Student: The target is a DUF2170 family protein from Corallincola: MSWTTQTLLDAMYELDAITSGEVTVSLVGDCLAATMHEQGDLPVVISISEDQMLMESVLFPVAVVKDKVALNDEFLRNHKYLPLSTVAIETINGEDHYVLFGALSATSTIENVMLELTSLADNVLTVAEACEDQIARHPAAE

The starting minibinder is: MPELELEPDMTPEEAFERMVEYIEEKYEGNPFYAKLLRGKLRLALERTRELGEDEAVMVIVTVEGEANRYILTPEGIMAFFRDIAELLRRR

Co-folded model of the target and the binder:
């Protein structure tokens, strides 16, 4: 069984996590937009194409990092310790951003979809905290 | 390295702080990993404090490449910390 965006949305609406309000999910264009209320209203985009489902959340722009080369090295050395997630750089509206993402088969069970979603959101929180010292203090304060 | 011993009468906050001290010393050669692990333990602590009666939260903690899945209740946070402590001592 291969999910489409609509069939996944329909299945997610039956889950306790959605009916309880822990997660809000809606269709936005060809993707699902999830808001992870237990992780600070974190937005996650879920897209399904062909045989792959991708879940993605934005960390922060590359431009706010004190030392991009050092941070990239830390990410390459440590991303395997993020359960079910990894790190990438993505250009969004002409600006590079660090993102966390996870890739699943489009045939994944609903249980595995939710496991990935919650794991990704938790990883965003812990990565953001781990990176606090690597974020430039407000450059406009010059 | 100091021994990581979580005494039976520690509060979850005391156990968390003791584990953070140990983690930061054990992984002083990889402080980014130490921060990731600390963050997961803090998240677990905060989540279990927000739980109502009969509620649980799932967490996954990776200790040096092994992912470990836990279902935590408010009463289970100390057992969780002790399990992680055991994994840290073995590695």
């Amino acid at each position: 069984m291969s999910w489409t965006t609509q069939t996944l949305l329909d299945a997610m609406y039956e889950l306790d996590a959605i009916t309880s309000g822990e997660v809000t999910v809606s269709l936005v264009g060809d993707c699902l937009a999830a808001t992870m209320h237990e992780q600070g209203d974190l937005p996650v985009v879920i897209s399904i194409s062909e045989d792959q489902m991708l879940m993605e959340s934005v960390l922060f722009p590359v431009a706010v990092v004190k030392d991009k080369v050092a941070l990239n090295d830390e990410f390459l050395r440590n991303h395997k310790y993020l359960p079910l997630s990894t790190v990438a750089i993505e250009t969004i509206n002409g600006e590079d951003h660090y993102v966390l993402f996870g890739a699943l088969s489009a045939t994944s069970t609903i249980e595995n979809v939710m496991l990935e979603l919650t794991s990704l959101a938790d990883n965003v929180l812990t990565v953001a905290e781990a990176c606090e010292d690597q974020i430039a203090r407000h450059p406009a304060a010059e | 390295m100091p021994e990581l011993e979580l005494e039976p009468d520690m509060t979850p906050e005391e156990a968390f702080e003791r584990m953070v001290e140990y983690i930061e010393e054990k992984y002083e050669g990889n402080p980014f990993y130490a921060k990731l692990l600390r963050g997961k333990l803090r998240l677990a602590l905060e989540r279990t404090r927000e739980l109502g009666e009969d509620e649980a939260v799932m967490v996954i903690v990776t200790v040096e490449g092994e992912a470990n899945r836990y279902i935590l209740t408010p009463e289970g946070i100390m057992a969780f910390f002790r399990d992680i402590a055991e994994l840290l001592r073995r590695r």

Where do they meet?

Tutor: Every structure and binding outcome here is a prediction, and none is measured. The binder's second helix lies against a mostly helical site. Its Phe32 nestles among target Glu74, Phe75, Asn78, Ala130 and Cys131, while its Lys35, Arg42 and Arg47 form salt bridges with target Asp133, Glu129 and Asp122. The binder's first strand covers target Tyr81, Pro83 and Leu115.

Student: What's glutamine in place of the binder's Glu50 likely to do to binding?

Tutor: Likely nothing. This second-helix glutamate sits near target Glu38, a like charge, whereas glutamine makes no lasting contact. Any repulsion seems to cost little, and the starting design remains the current lead.

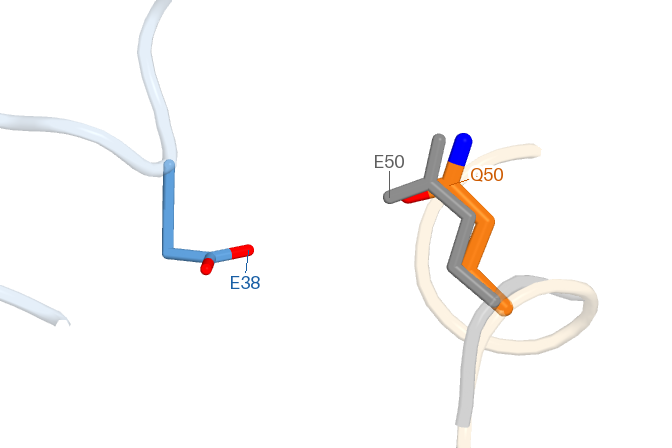
Glutamine (orange) in place of Glu50 (gray), with target Glu38 (blue). Here and below, any dashes link polar atoms that lie close in one sampled model; the text counts only contacts that most of the models share.

Student: With alanine in place of Gly39 and arginine in place of Lys40, would binding suffer?

Tutor: No, predicted binding improves, and this candidate becomes the current lead. Alanine rests against target Thr126 and Glu129, which glycine only grazes, and generally stabilises helices. Arginine keeps the hydrogen bond to target Asn123 and adds one to Thr126. Either second-helix mutation could be responsible.

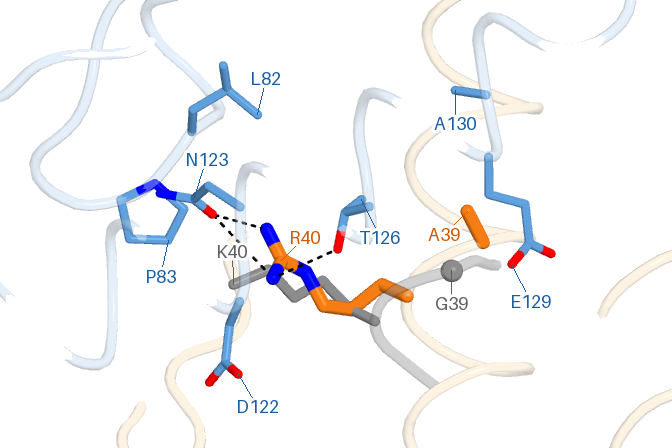
Alanine in place of Gly39 and arginine in place of Lys40, with target Asn123, Thr126 and Glu129.

Student: Is lysine in place of Arg40, with isoleucine in place of Arg47, harmful or helpful?

Tutor: Very harmful, the prediction suggests. Lysine drops the hydrogen bond to target Asn123, and uncharged isoleucine loses the salt bridge to Asp122. Both losses plausibly loosen the helix's hold.

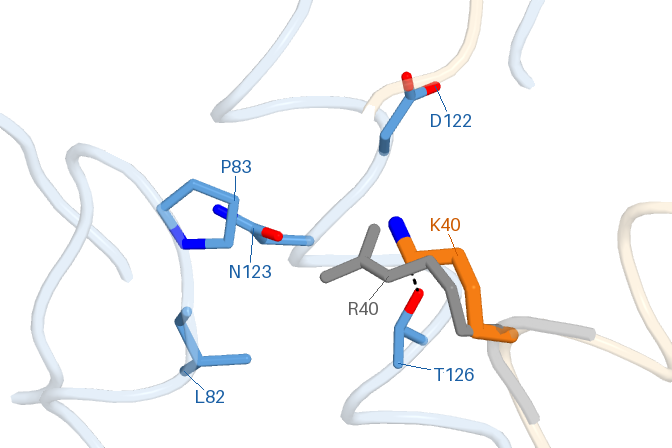
Lysine in place of Arg40, with target Asp122, Asn123 and Thr126.

Student: Estimate the effect of lysine in place of Gly29, prolines in place of Met58 and Ile60, and glutamate in place of Arg90.

Tutor: They likely impair binding. Position 60 loses its packing against target Pro83 and Leu115, and position 58 its light contacts. Proline lacks a backbone hydrogen-bond donor and may distort this strand. Positions 29 and 90, in a loop and the third helix, stay off the interface.

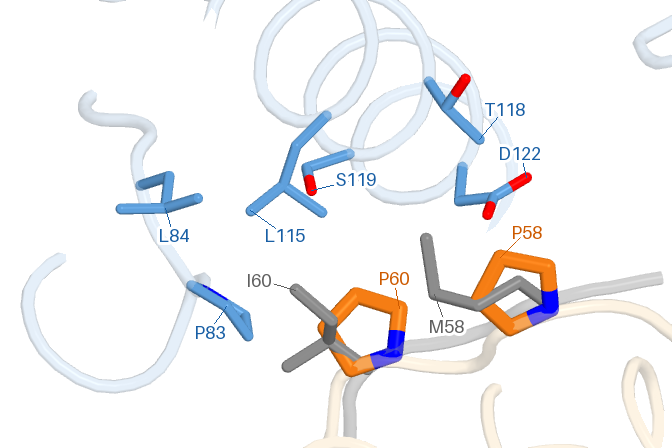
Prolines in place of Met58 and Ile60, with target Pro83, Leu115 and Asp122.

Student: Characterise the effect of aspartate in place of Tyr33.

Tutor: Strongly unfavourable for predicted binding. This second-helix tyrosine lies against target Tyr81, and with aspartate the binder cannot be placed reliably. A short, charged side chain is probably a poor substitute beside that aromatic ring.

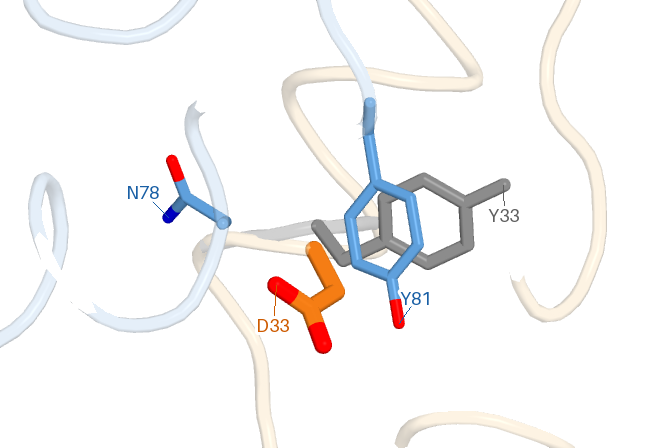
Aspartate in place of Tyr33, with target Asn78 and Tyr81.

Student: How would leucine in place of Lys35 and glutamine in place of Arg42 change engagement with the target?

Tutor: They greatly weaken modelled engagement. Leucine still touches target Ala130, but the salt bridges to Asp133 and Glu129 disappear. This acidic stretch seems to favour positive partners, though the two losses cannot be weighed separately.

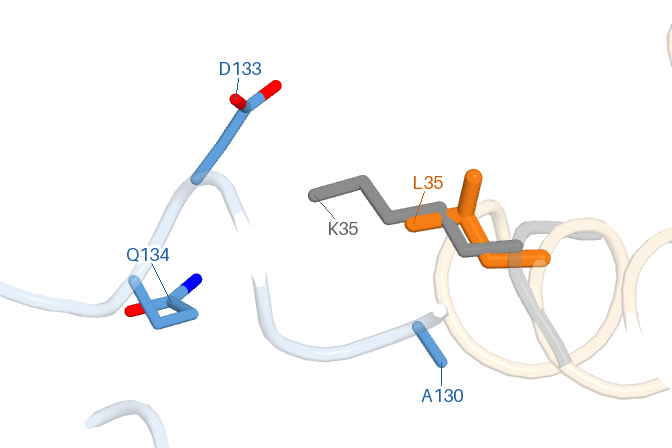
Leucine in place of Lys35, with target Ala130 and Asp133.

Student: What's aspartate in place of Thr62 likely to do?

Tutor: Likely enhance binding, so it joins the current lead. This first-strand position keeps target Tyr81 and adds Pro83, which binder Ala67 now meets too. The negative charge may also suit nearby target Lys80, although no salt bridge appears.

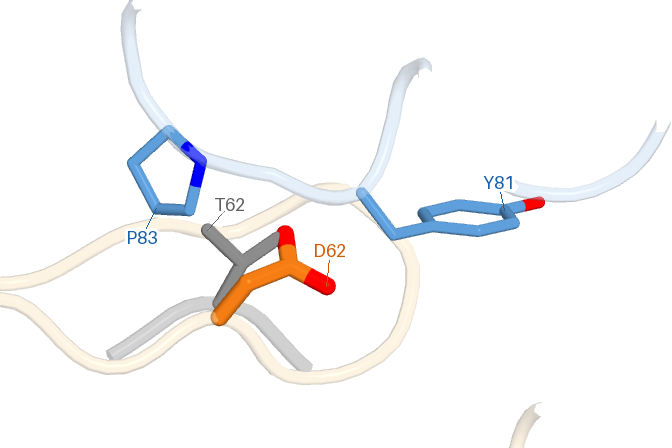
Aspartate in place of Thr62, with target Tyr81 and Pro83.

Student: Would binding suffer with threonine in place of Phe32 and asparagine in place of Gly65?

Tutor: Yes, predicted binding suffers badly, and no dependable arrangement emerges. Threonine is probably too small to fill the ring's space between target Phe75 and Cys131. The loop mutation, where glycine skims target Tyr81, may also contribute.

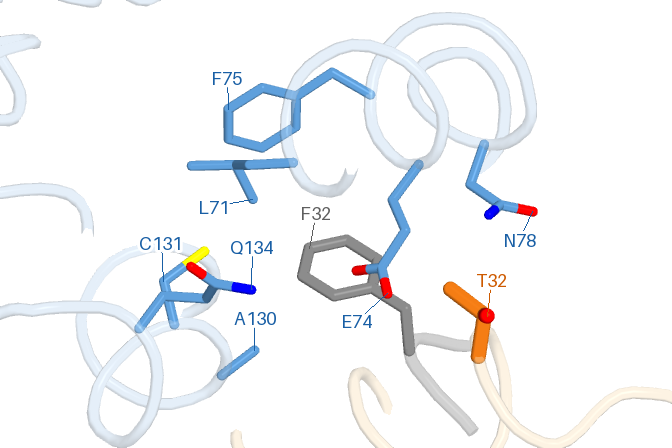
Threonine in place of Phe32, with target Phe75, Asn78 and Cys131.

Student: Take tyrosine in place of Phe32, phenylalanine in place of Leu36, threonine in place of Ala39 and leucine in place of Glu64. Harmful or helpful?

Tutor: Very harmful, by prediction, leaving the binder's position uncertain. Three side chains facing the target around Ala130 grow at once, so crowding is plausible. Loop position 64, beside target Tyr81, also loses its charge, and no mutation can be singled out.

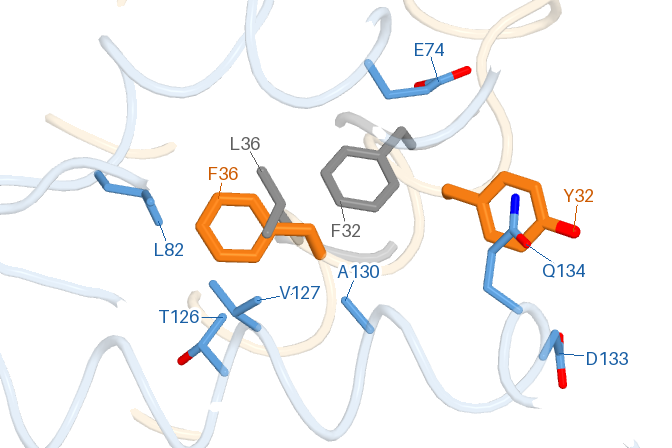
Tyrosine in place of Phe32 and phenylalanine in place of Leu36, with target Glu74, Val127 and Ala130.

Student: Does alanine in place of Glu25 improve, impair or maintain binding?

Tutor: It likely maintains it. Neither side chain engages the target from this first-helix position, and the current lead keeps glutamate.

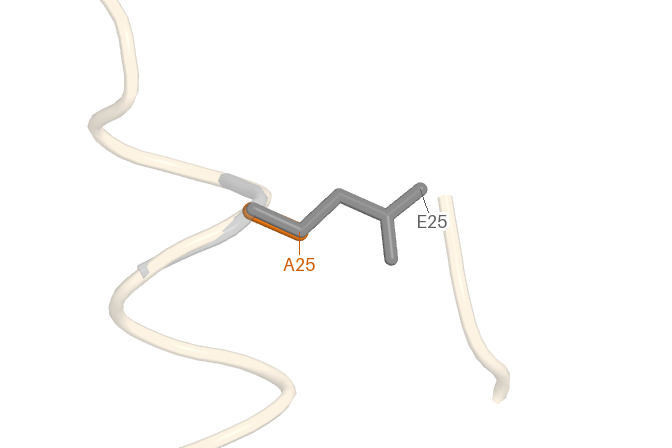
Alanine in place of Glu25, with no target residue close enough to draw.

Student: How would you characterise serine in place of Ala39 with lysine in place of Asp62?

Tutor: Very unfavourable in the prediction. Serine gains a hydrogen bond to target Glu129, and lysine one to the backbone of Lys80, but binder Ala67 leaves target Pro83. Reversing the charge near Lys80 may hurt, and new hydrogen bonds need not repay the cost of shedding water.

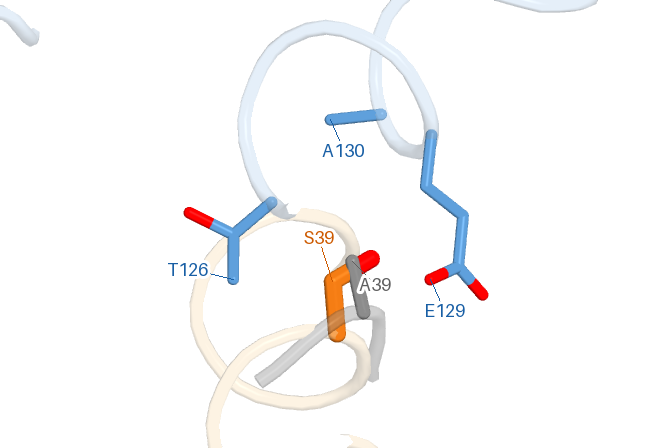
Serine in place of Ala39, with target Thr126, Glu129 and Ala130.

Student: How would engagement change with phenylalanine in place of Tyr33, leucine in place of Ala39, asparagine in place of Arg42 and phenylalanine in place of Leu43?

Tutor: It is expected to weaken sharply. Position 33 still meets target Tyr81, but asparagine forfeits the Glu129 salt bridge, and position 43 leaves target Leu125 and Thr126. Binder Leu36 and Arg40 also lose packing, perhaps because the bulkier Leu39 props the helix away.

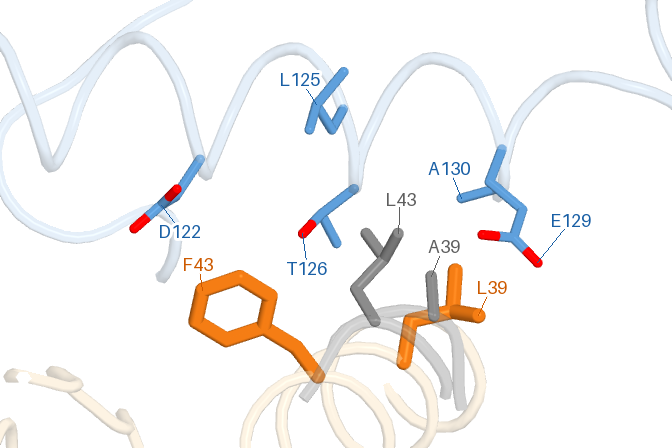
Leucine in place of Ala39 and phenylalanine in place of Leu43, with target Asp122, Thr126 and Glu129.

Student: What's likely with tyrosine in place of Ala39, phenylalanine in place of Met58, alanine in place of Val59 and tyrosine in place of Ala67?

Tutor: Much diminished predicted binding, with no trustworthy placement. Large rings replace side chains already touching target Thr126, Leu115 and Pro83. They may not fit, though the culprit is unclear.

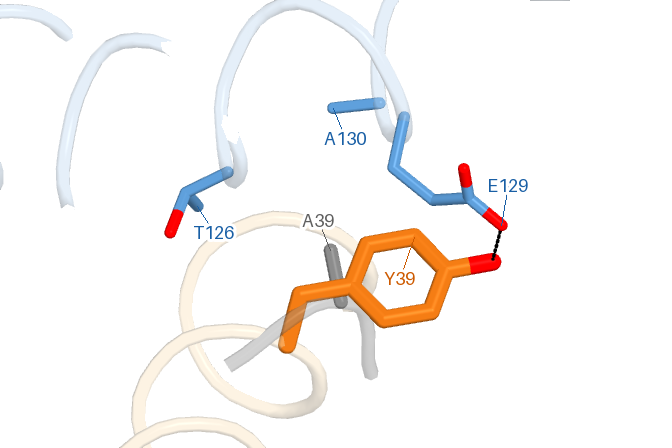
Tyrosine in place of Ala39, with target Thr126, Glu129 and Ala130.

Student: With asparagine in place of Ile60 and phenylalanine in place of Glu64, would binding suffer?

Tutor: Yes, severely, according to the prediction. Phenylalanine gains packing on target Tyr81, but asparagine retains only Pro83 from isoleucine's nonpolar patch, losing Leu115. Binder Ala67 also loses its contact. A polar amide may suit that patch poorly.

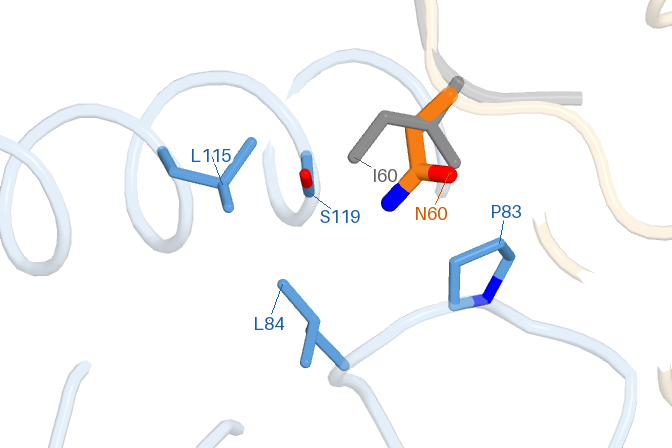
Asparagine in place of Ile60, with target Pro83 and Leu115.

Student: Is methionine in place of Lys35, with leucine in place of Ala39, harmful or helpful?

Tutor: Predicted to be very harmful. Methionine cannot form the salt bridge to target Asp133, and position 39 trades Thr126 for Ala130. Binder Leu36, Arg40 and Arg42 all lose packing, again suggesting that leucine is too bulky here.

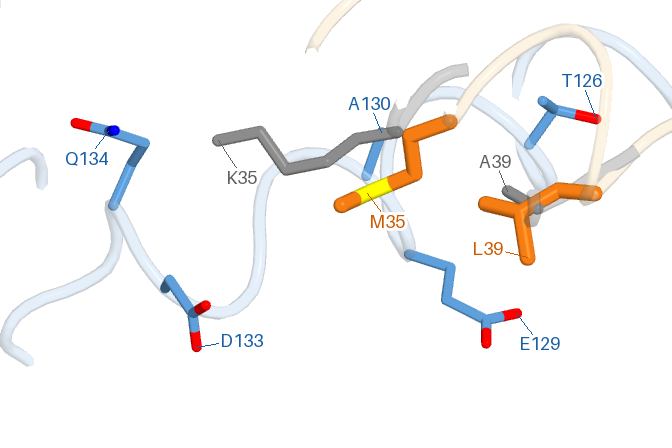
Methionine in place of Lys35 and leucine in place of Ala39, with target Glu129, Ala130 and Asp133.

Student: Estimate the effect of threonine in place of Met19, lysine in place of Arg47, serine in place of Ala56 and arginine in place of Leu87.

Tutor: Binding likely improves, and all four enter the current lead. Lysine preserves the salt bridge to target Asp122, while the others make no stable target contact. Binder Leu43 gains target Asp122 and binder Met58 gains Thr118, but Asp62 loses target Pro83. These small shifts don't clearly explain the gain.

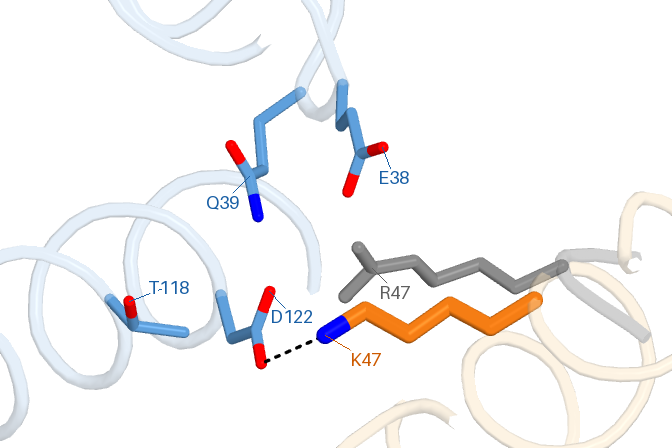
Lysine in place of Arg47, with target Glu38, Gln39 and Asp122.

Student: Characterise tryptophan in place of Asp62.

Tutor: Strongly unfavourable for computed binding. Tryptophan adds contacts with target Lys80 and Pro83, yet binder Leu36, Arg40 and Met58 lose packing elsewhere. Its bulk may shift the binder, and losing the negative charge may matter too.

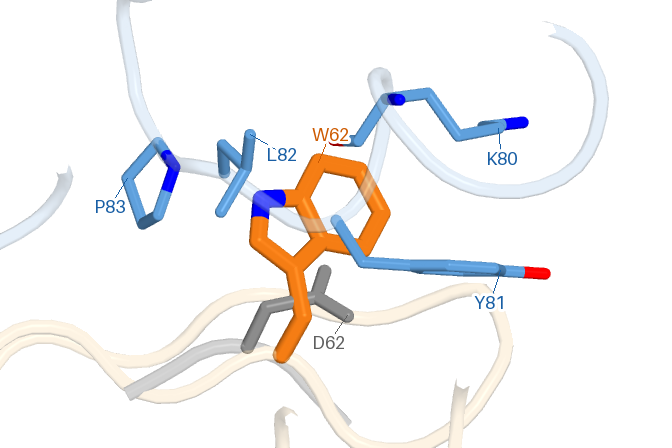
Tryptophan in place of Asp62, with target Lys80, Tyr81 and Pro83.

Student: How would threonine in place of Met58 and arginine in place of Gly65 change engagement?

Tutor: Modelled engagement becomes far weaker. Methionine lies against target Leu115 and Thr118, whereas the shorter threonine only brushes Leu115. Arginine reaches target Tyr81 but brings positive charge against Lys80. Lost packing and repulsion could both contribute.

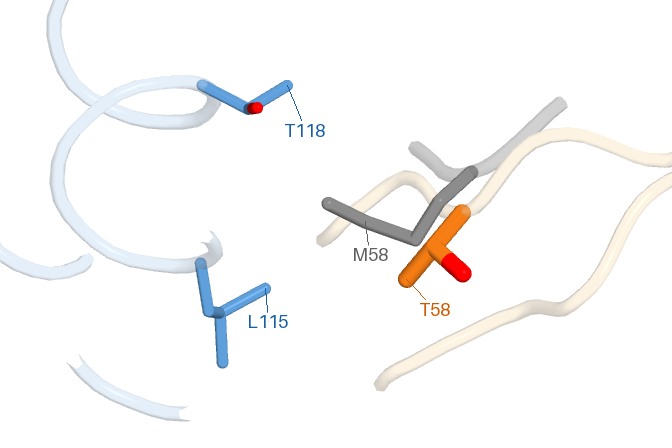
Threonine in place of Met58, with target Leu115 and Thr118.

Student: What's asparagine in place of Leu36 likely to do?

Tutor: Likely nothing. This second-helix position exchanges packing on target Leu82, Val127 and Ala130 for contact and a hydrogen bond with Thr126, which may compensate. The current lead keeps leucine.

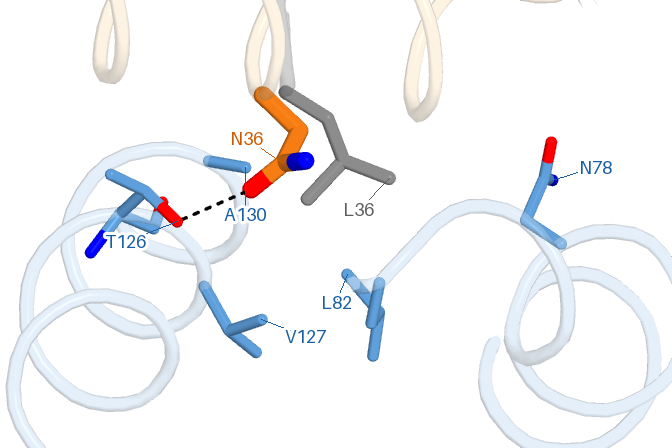
Asparagine in place of Leu36, with target Leu82, Thr126, Val127 and Ala130.

Student: Which candidate is best overall?

Tutor: The one carrying Thr19, Ala39, Arg40, Lys47, Ser56, Asp62 and Arg87, predicted to be far better than the start, with a confidently modelled interface: MPELELEPDMTPEEAFERTVEYIEEKYEGNPFYAKLLRARLRLALEKTRELGEDESVMVIVDVEGEANRYILTPEGIMAFFRDIAERLRRR

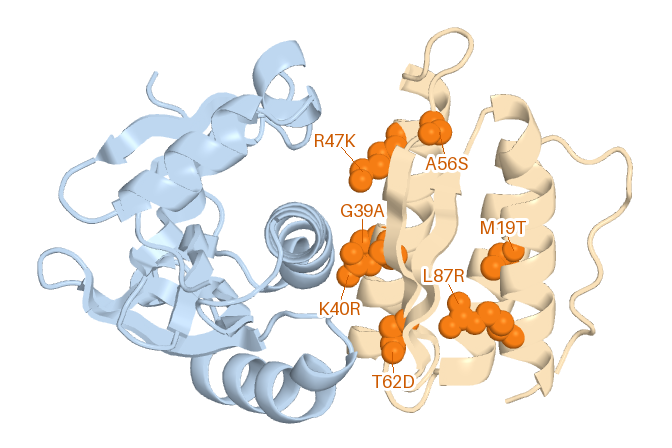
The final complex, with the target pale blue, the binder pale orange and mutated side chains as orange spheres.

Student: So what does this target want from a binder?

Tutor: The predictions favour a helix with aromatic residues at 32 and 33, against target Phe75 and Tyr81, and positive side chains at 35, 42 and 47, facing target Asp133, Glu129 and Asp122. Small Ala39 with hydrogen-bonding Arg40 does well, while position 36 accepts leucine or asparagine. On the strand, they favour nonpolar Met58 and Ile60 over target Leu115 and Pro83, and a small acidic residue at 62.

They argue against aspartate at 33 and tryptophan at 62. Less certainly, since those mutations come in groups, they discourage shrinking Phe32, removing salt bridges, enlarging position 39, putting prolines in the strand or bringing positive charge near target Lys80.